# Fitting a nanobody to a mixed surface on PqqD

A protein surface that mixes leucines with charged side chains poses a double problem. A binder must cover the nonpolar carbon without stranding nearby charges, while finding partners for any backbone groups it buries. The target here, the bacterial pyrroloquinoline quinone biosynthesis peptide chaperone PqqD, presents such a surface, and the binder is a nanobody. All structures and binding changes come from a model's assessment of each variant, and none is measured.

Target: MPDTSATWRPRLASKARLRWDNVEKRHMLVFPEAALLLNETAAEILKLCDGERTVEEIVNTLAHQFVGTDRTLMAEEVMDLLTRIRTRGLLET

Starting nanobody: QVQLVESGGALVQPGGSLRLSCAASGFNIKNSVLRWYRQAPGKEREWVAGMLKDKGKISYEDSVKGRFTISRDDARNTVYLQMNSLKPEDTAVYYCNVEDHFEYWGQGTQVTVSS

The two are predicted to dock like this:
């Protein structure tokens, strides 16, 4: 039930935030234990994880933003990222 | 924990060959973008070679095209750079870079091409 793309509205945990790194020219996901460099797609996904959008809406937004990307592949990318950061406790429950 | 460990850097004469390895642990490189970068003393780090996800497109910086070959062994979770016809201007620290959602860097391995 929590993993339905039409109903789940992911939000970054309060302990996690996005930060721009001037050295690597990349966004980072920063939390007490670490800072992880993000690729461009991951950064754009996490910018949309504010509790206001369903996963389906996130996928639709990114498929339009990244022209030529297969929507099914974008959905897989979004779900894989969200699953990985949820496992780390970096999404609100 | 995720680690990338490069090896194979050495001192070699012009015209020689080296094979660099980058062993990944803590994650699977199968669905990752794989890249090699290098940094010569006093210069900025520059991209050398790349391979897109899932045996995707391979591309090279113009100055190494035809001389360097990127490859991977998914069973060993390892990325390679075969460097042939080495020139003094190839002298640099070579870095492995692996990207899925996150971007990981190795510590680098020194390649020196000198007569």
């Amino acid at each position: 039930m929590p993993d339905t793309s039409a109903t789940w509205r992911p939000r970054l945990a309060s302990k996690a935030r996005l930060r721009w790194d001037n050295v690597e020219k990349r966004h980072m996901l920063v939390f007490p234990e670490a800072a992880l460099l993000l690729n461009e797609t991951a950064a754009e996904i996490l910018k949309l994880c504010d509790g206001e959008r369903t996963v389906e809406e996130i996928v639709n937004t990114l498929a339009h933003q990244f022209v030529g990307t297969d929507r099914t592949l974008m959905a897989e990318e979004v779900m894989d990222l969200l699953t990985r950061i949820r496992t780390r406790g970096l999404l609100e429950t | 924990q995720v680690q990338l460990v490069e090896s194979g850097g050495a001192l070699v004469q012009p015209g020689g060959s080296l094979r660099l390895s980058c062993a990944a642990s803590g994650f699977n490189i199968k669905n990752s973008v794989l890249r090699w970068y290098r940094q010569a003393p006093g210069k900025e780090r520059e991209w050398v070679a790349g391979m897109l996800k899932d045996k995707g497109k391979i591309s090279y910086e113009d100055s190494v095209k035809g001389r360097f070959t990127i490859s991977r062994d998914d069973a060993r979770n390892t990325v390679y750079l075969q460097m042939n016809s080495l020139k003094p201007e190839d002298t640099a620290v070579y870095y492995c870079n692996v990207e899925d959602h996150f971007e990981y860097w190795g510590q680098g391995t020194q390649v020196t091409v000198s007569s």

Residues are numbered sequentially along each chain, without an antibody numbering scheme. At the start, the binder's CDR3 loop lies between a target strand bearing Leu36 and Leu37 and a target helix bearing Glu77, Asp80, Leu81 and Arg84. Each variant is built from, and compared with, the current lead, the best design to that point.

## CDR3 between strand and helix

The first substitution, Y104F, removes the hydroxyl from a binder tyrosine that only grazes target Arg84. Against the target, the Y104F form is predicted to perform better than the starting design, and it becomes the current lead. Phe104 makes no lasting contact with PqqD, so the contacts do not explain the gain.

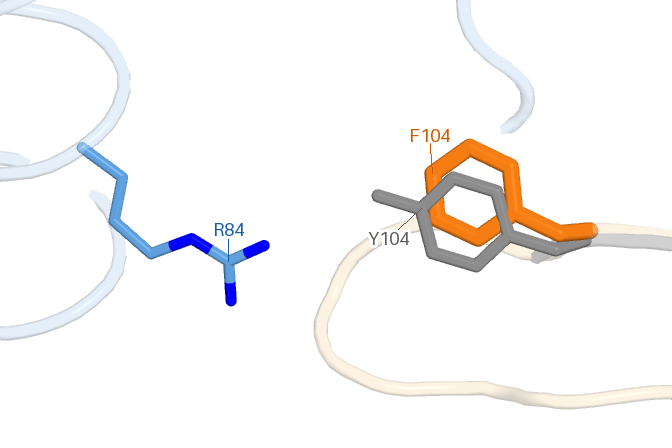
Y104F beside target Arg84, with the old side chain in gray, the new one in orange and target residues in blue. Only one of the repeated predictions is pictured each time, with dashes for its possible hydrogen bonds; the text follows the consensus of the predictions, so the two can differ.

D100G/H101I/F102Y alters the middle of the loop. Binder Asp100 forms a salt bridge and a backbone hydrogen bond with target Arg84, close to the like charge of Asp80. Binder His101 lies along the helix, hydrogen-bonds to target Asp80 and the Leu81 backbone, and pairs backbone to backbone with Asn39. Binder Phe102 rests against target Leu36, Leu38, Leu81 and Arg84. Predicted binding falls far below that of the current lead. The model cannot place this variant reliably. Losing two polar side chains may matter, but the three effects cannot be separated.

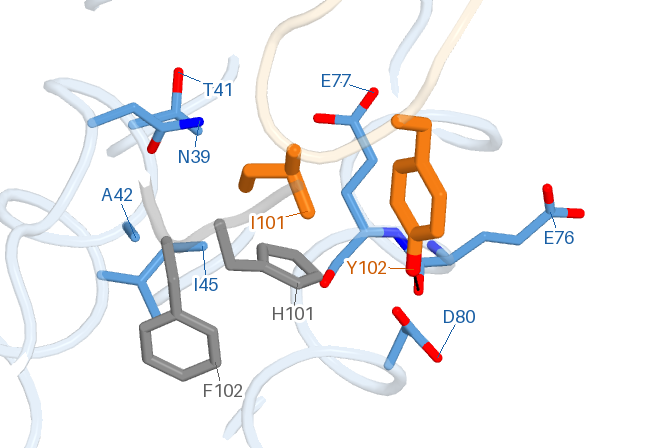
H101I and F102Y, with target residues including Asn39, Glu77 and Asp80.

D100P/F102L/E103Y again replaces binder Asp100 and Phe102, along with Glu103, which forms a salt bridge with target Arg26, leans on Leu37 and hydrogen-bonds to it backbone to backbone. Modelled binding drops steeply, and no dependable pose emerges. Proline restricts the backbone and leucine covers less area than phenylalanine, but no single substitution can be blamed.

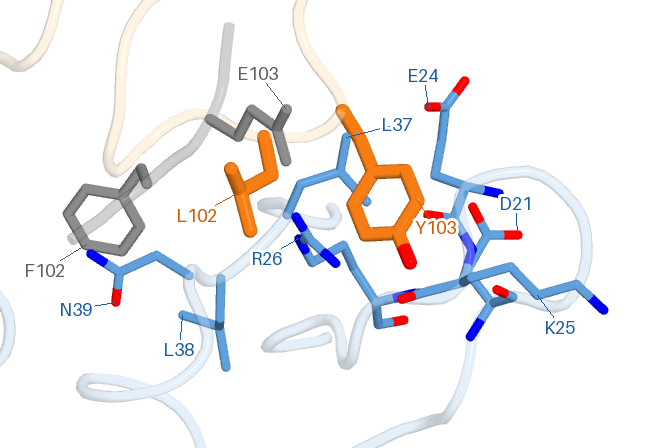
E103Y and F102L laid onto the earlier design's pose, near target Arg26, Leu37, Leu38 and Asn39.

E103D keeps the binder's charge facing target Arg26 but shortens the side chain lying on Leu37. The model suggests that this hinders recognition of PqqD. The pose becomes uncertain. Aspartate holds its charge nearer the backbone and offers less nonpolar surface, which may suit this spot poorly.

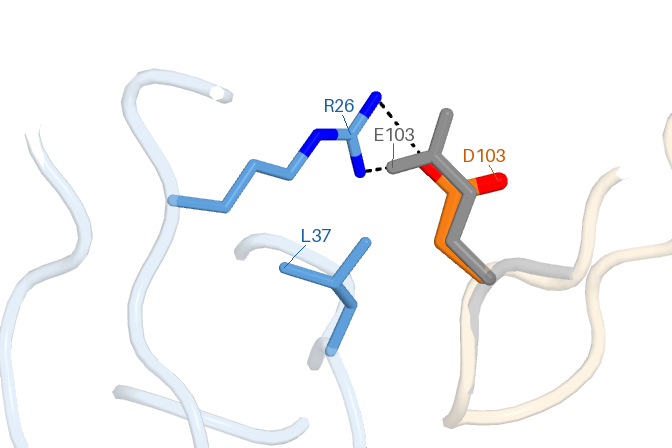
E103D with target Arg26 and Leu37.

E99N replaces binder Glu99, which touches and hydrogen-bonds to target Asn39, with a shorter, neutral amide. This form is predicted to perform far worse than the current lead, and its position on the target is unresolved. Asparagine can still form hydrogen bonds, so that ability alone seems insufficient here.

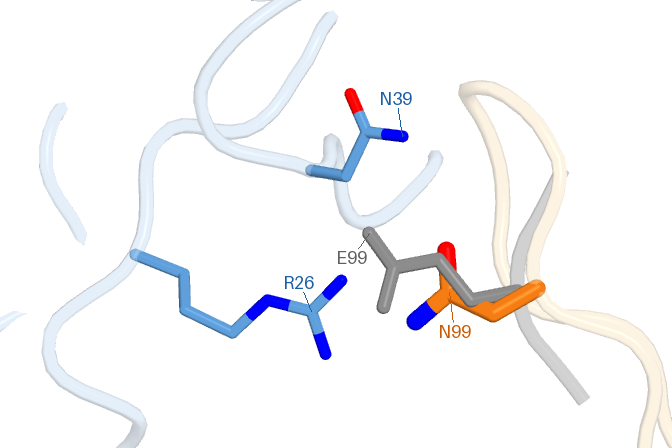
E99N with target Arg26 and Asn39.

D100E lengthens the binder acid that pairs with target Arg84. Computed binding is down sharply, with no trustworthy pose. Since the charge is unchanged, geometry is the likely cause: an extra methylene could misalign the salt bridge or push the carboxylate toward target Asp80.

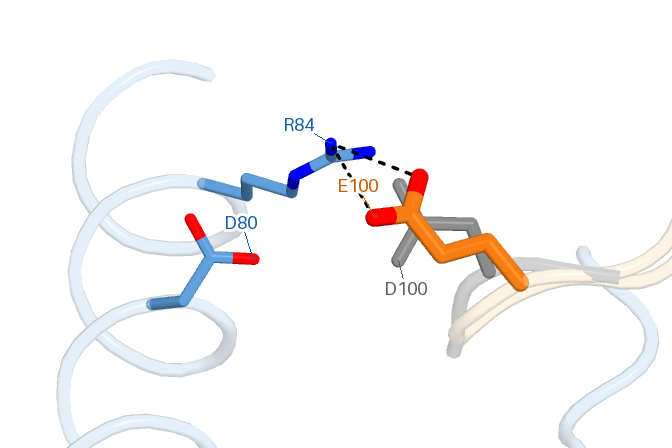
D100E with target Asp80 and Arg84.

D100E/H101N/F102V combines that longer acid with smaller replacements for the binder's two rings, His101 on the helix and Phe102 among the target leucines. Predicted binding again drops heavily, and the model settles on no clear arrangement. D100E alone already causes a large loss, so this says little about the rings.

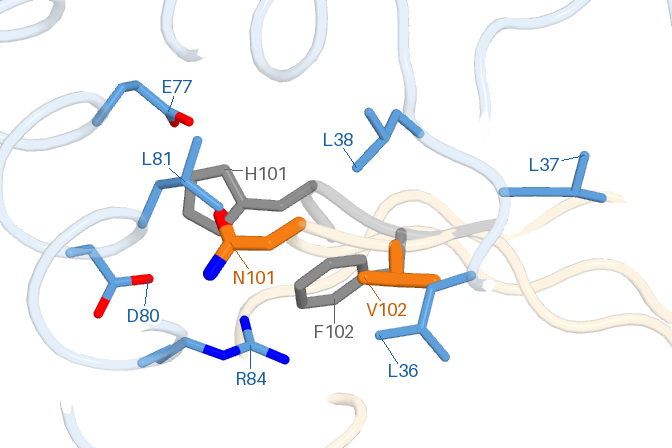
H101N and F102V laid onto the earlier design's pose, among target Leu36, Leu38, Asp80, Leu81 and Arg84.

## CDR2 and the helix

K53I replaces the binder's Lys53, whose salt bridge to target Glu77 links CDR2 to the helix. The model suggests that this weakens recognition, so Y104F remains the current lead. Ile53 makes no sustained target contact, and the hydrogen bond from binder Glu99 to target Asn39 also disappears. The salt bridge may therefore help hold the rest of the binder in position.

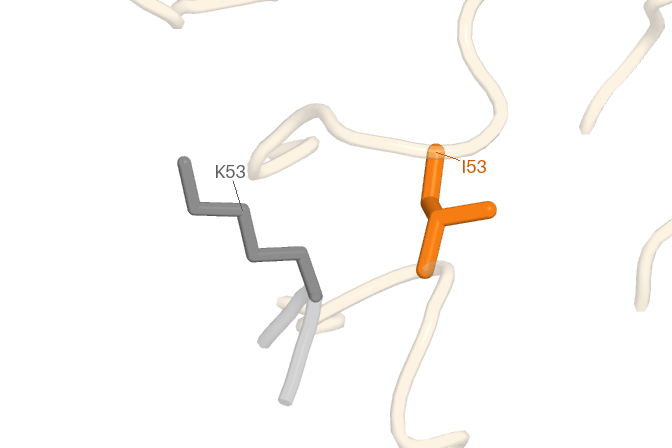
K53I, with the old binder laid onto the new pose and no target residue near enough to draw.

## CDR1 and the contact with Asn39

N28T/I29L/E99D changes two binder CDR1 residues that have no regular contact with PqqD and shortens the acid that hydrogen-bonds to target Asn39. This form is predicted to perform better and becomes the current lead. Binder Thr28 and Leu29 stay off the target, Asp99 keeps the Asn39 contacts, and Glu103 now touches Asn39 too. The loop may sit more snugly, though this variant alone cannot show which substitution is responsible.

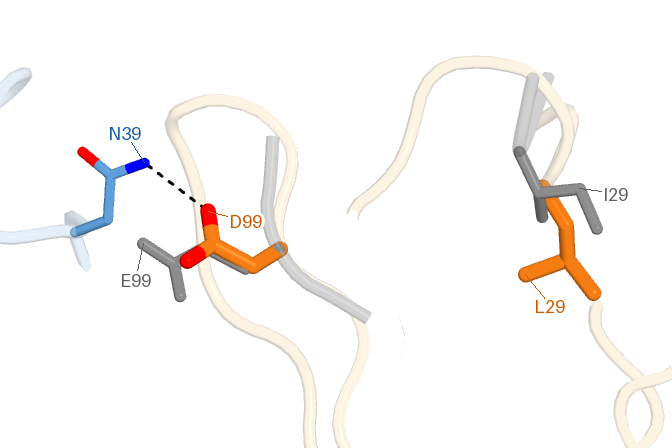
E99D and I29L, with target Asn39.

D99E restores the binder's longer acid against target Asn39 while keeping the new CDR1. Predicted binding is down relative to the current lead. Glu99 still hydrogen-bonds to Asn39, but binder Glu103 loses its contact there. This reversal isolates a benefit of aspartate, perhaps because a shorter side chain draws the loop closer.

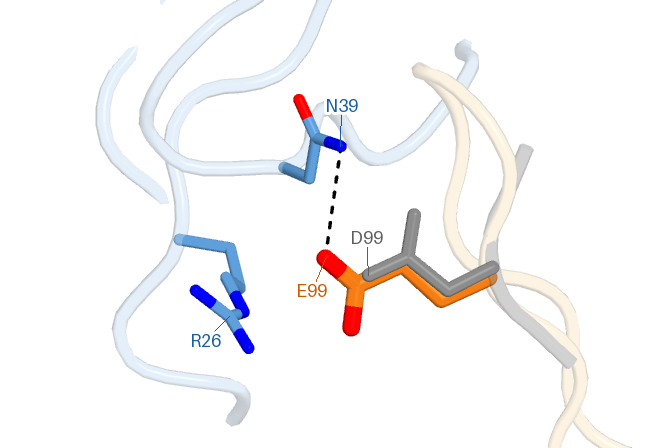
D99E with target Arg26 and Asn39.

D99R puts a long, positive side chain in place of the same binder partner of target Asn39. Computed binding drops greatly, and no reliable pose is found. Together with the asparagine and glutamate results, this suggests that position 99 favors a negative charge first and a short reach second.

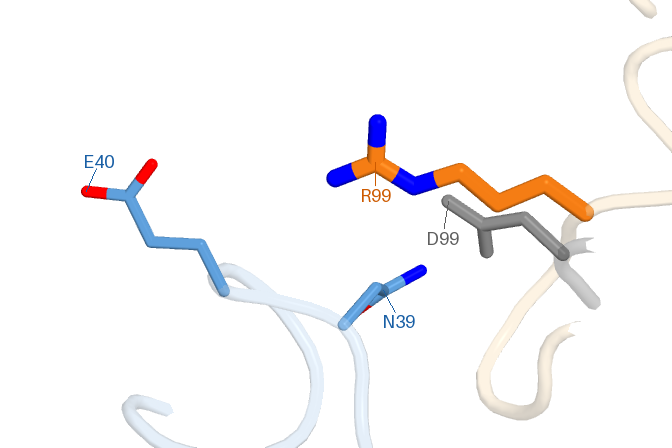
D99R with target Asn39 and Glu40.

## The CDR2 lysines

K53V/K55S/K57T removes three positive charges from the binder, of which only Lys53 steadily engages the target, at Glu77. The model suggests that recognition is severely hindered, and it cannot position the variant with confidence. Losing the salt bridge probably contributes, as with K53I. The larger loss here could reflect the valine, the other two substitutions or the overall charge.

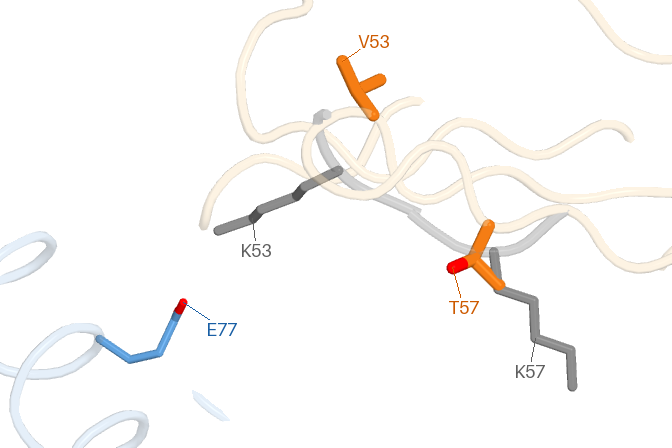
K57T and K53V laid onto the earlier design's pose, with target Glu77.

## CDR3 and the leucine patch

D99Y/H101M/F102R replaces the binder's Asp99 at target Asn39, His101 at the helix and Phe102, which in the current lead touches Leu36, Leu38 and Leu81. This form is predicted to perform far worse, with no well-defined pose. It removes an acid and a hydrogen-bonding ring and aims a charge at leucines, any of which could be costly.

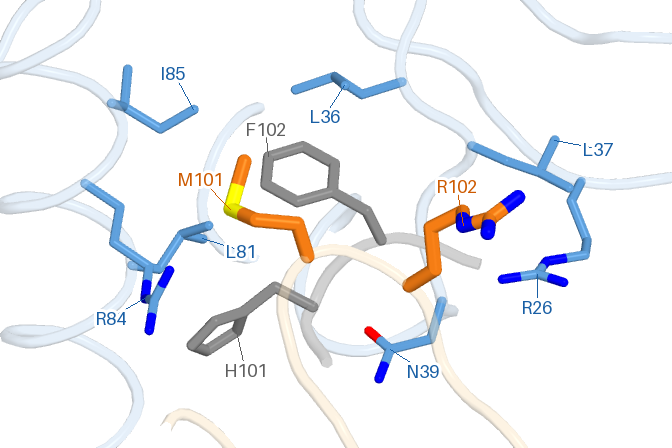
H101M and F102R, with target residues including Leu36, Asn39, Leu81 and Arg84.

F102Y adds only a hydroxyl to the binder ring nestled among those three target leucines. Predicted binding is far down, and the placement is uncertain. The pocket probably lacks either room for the hydroxyl or a partner to replace the water it gives up.

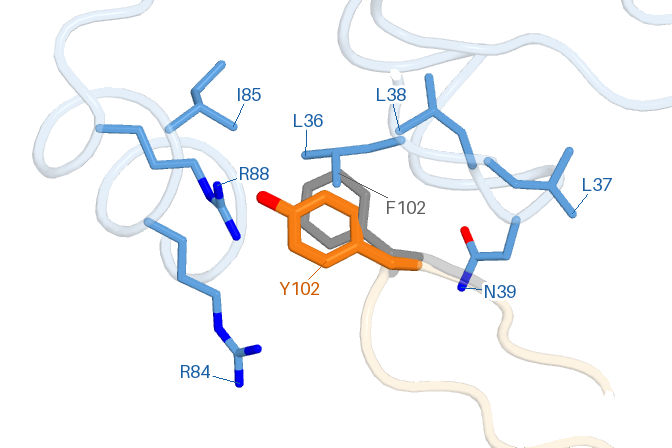
F102Y, with target residues including Leu36, Leu38, Arg84 and Ile85.

E103D is now tried in the current lead, where binder Glu103 touches target Asn39 as well as Arg26 and Leu37. Modelled binding drops, this time steeply, and again without a credible pose. Keeping the negative charge appears insufficient in either background.

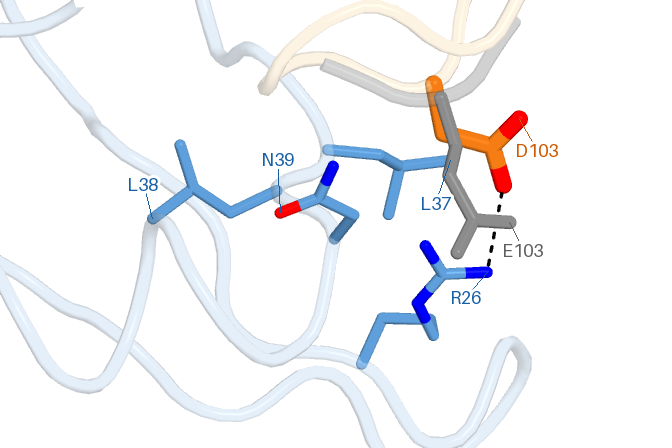
E103D with target Arg26, Leu37, Leu38 and Asn39.

E103I exchanges the same binder glutamate, the salt-bridge partner of target Arg26, for a branched hydrocarbon. The model suggests that this enhances recognition, and the variant becomes the current lead. Ile103 keeps the backbone hydrogen bond to target Leu37 and presses against Arg26, Leu38 and Asn39. Nonpolar packing seems to outweigh the lost salt bridge, and isoleucine's preference for extended backbones may help it pair with the strand. Both ideas fit the poor showing of aspartate.

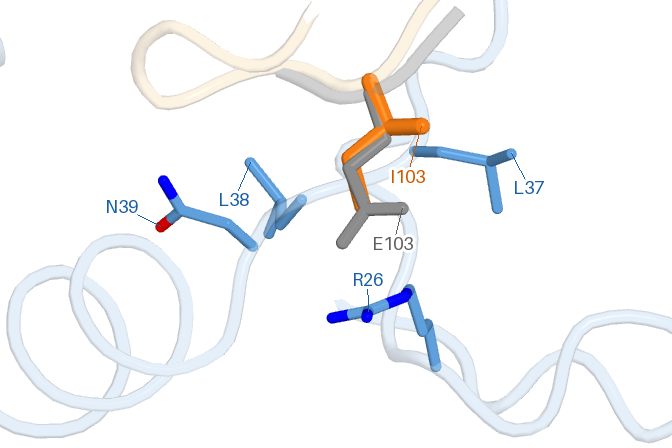
E103I with target Arg26, Leu37, Leu38 and Asn39.

## What PqqD asks of a binder

The best design overall carries N28T/I29L/E99D/E103I/Y104F. It is predicted to bind far better than the starting nanobody, and its interface is modelled with confidence.

Final nanobody: QVQLVESGGALVQPGGSLRLSCAASGFTLKNSVLRWYRQAPGKEREWVAGMLKDKGKISYEDSVKGRFTISRDDARNTVYLQMNSLKPEDTAVYYCNVDDHFIFWGQGTQVTVSS

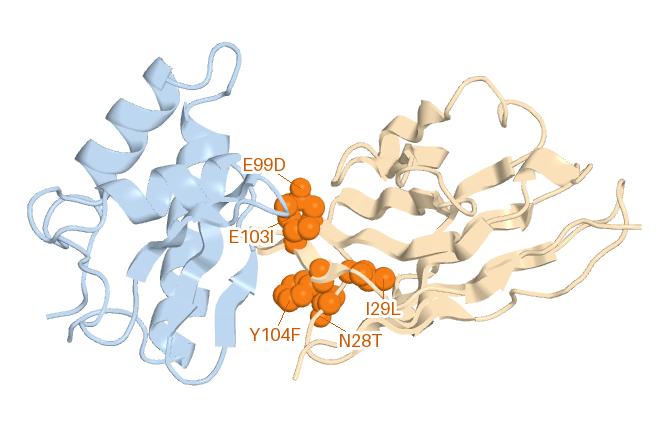
The final complex, with the target in pale blue, the binder in pale orange and side chains that differ from the start as orange spheres.

The predictions favor an interface carried by binder positions 99 to 103, with backbone hydrogen bonds to target Leu37 and Asn39, supported by binder Lys53 pairing with target Glu77. They favor aspartate at 99 for target Asn39 and at 100 for Arg84, phenylalanine at 102 for the leucine pocket, and isoleucine at 103 beside Arg26. Binder His101 packs along the helix and hydrogen-bonds to target Asp80, although it is never varied alone. Phenylalanine is preferred to tyrosine at 104 for reasons the contacts leave open.

The changes to avoid, by the same predictions, are removing the charge at 53 or 99, lengthening the acid at 99 or 100, adding a hydroxyl at 102, and placing aspartate at 103.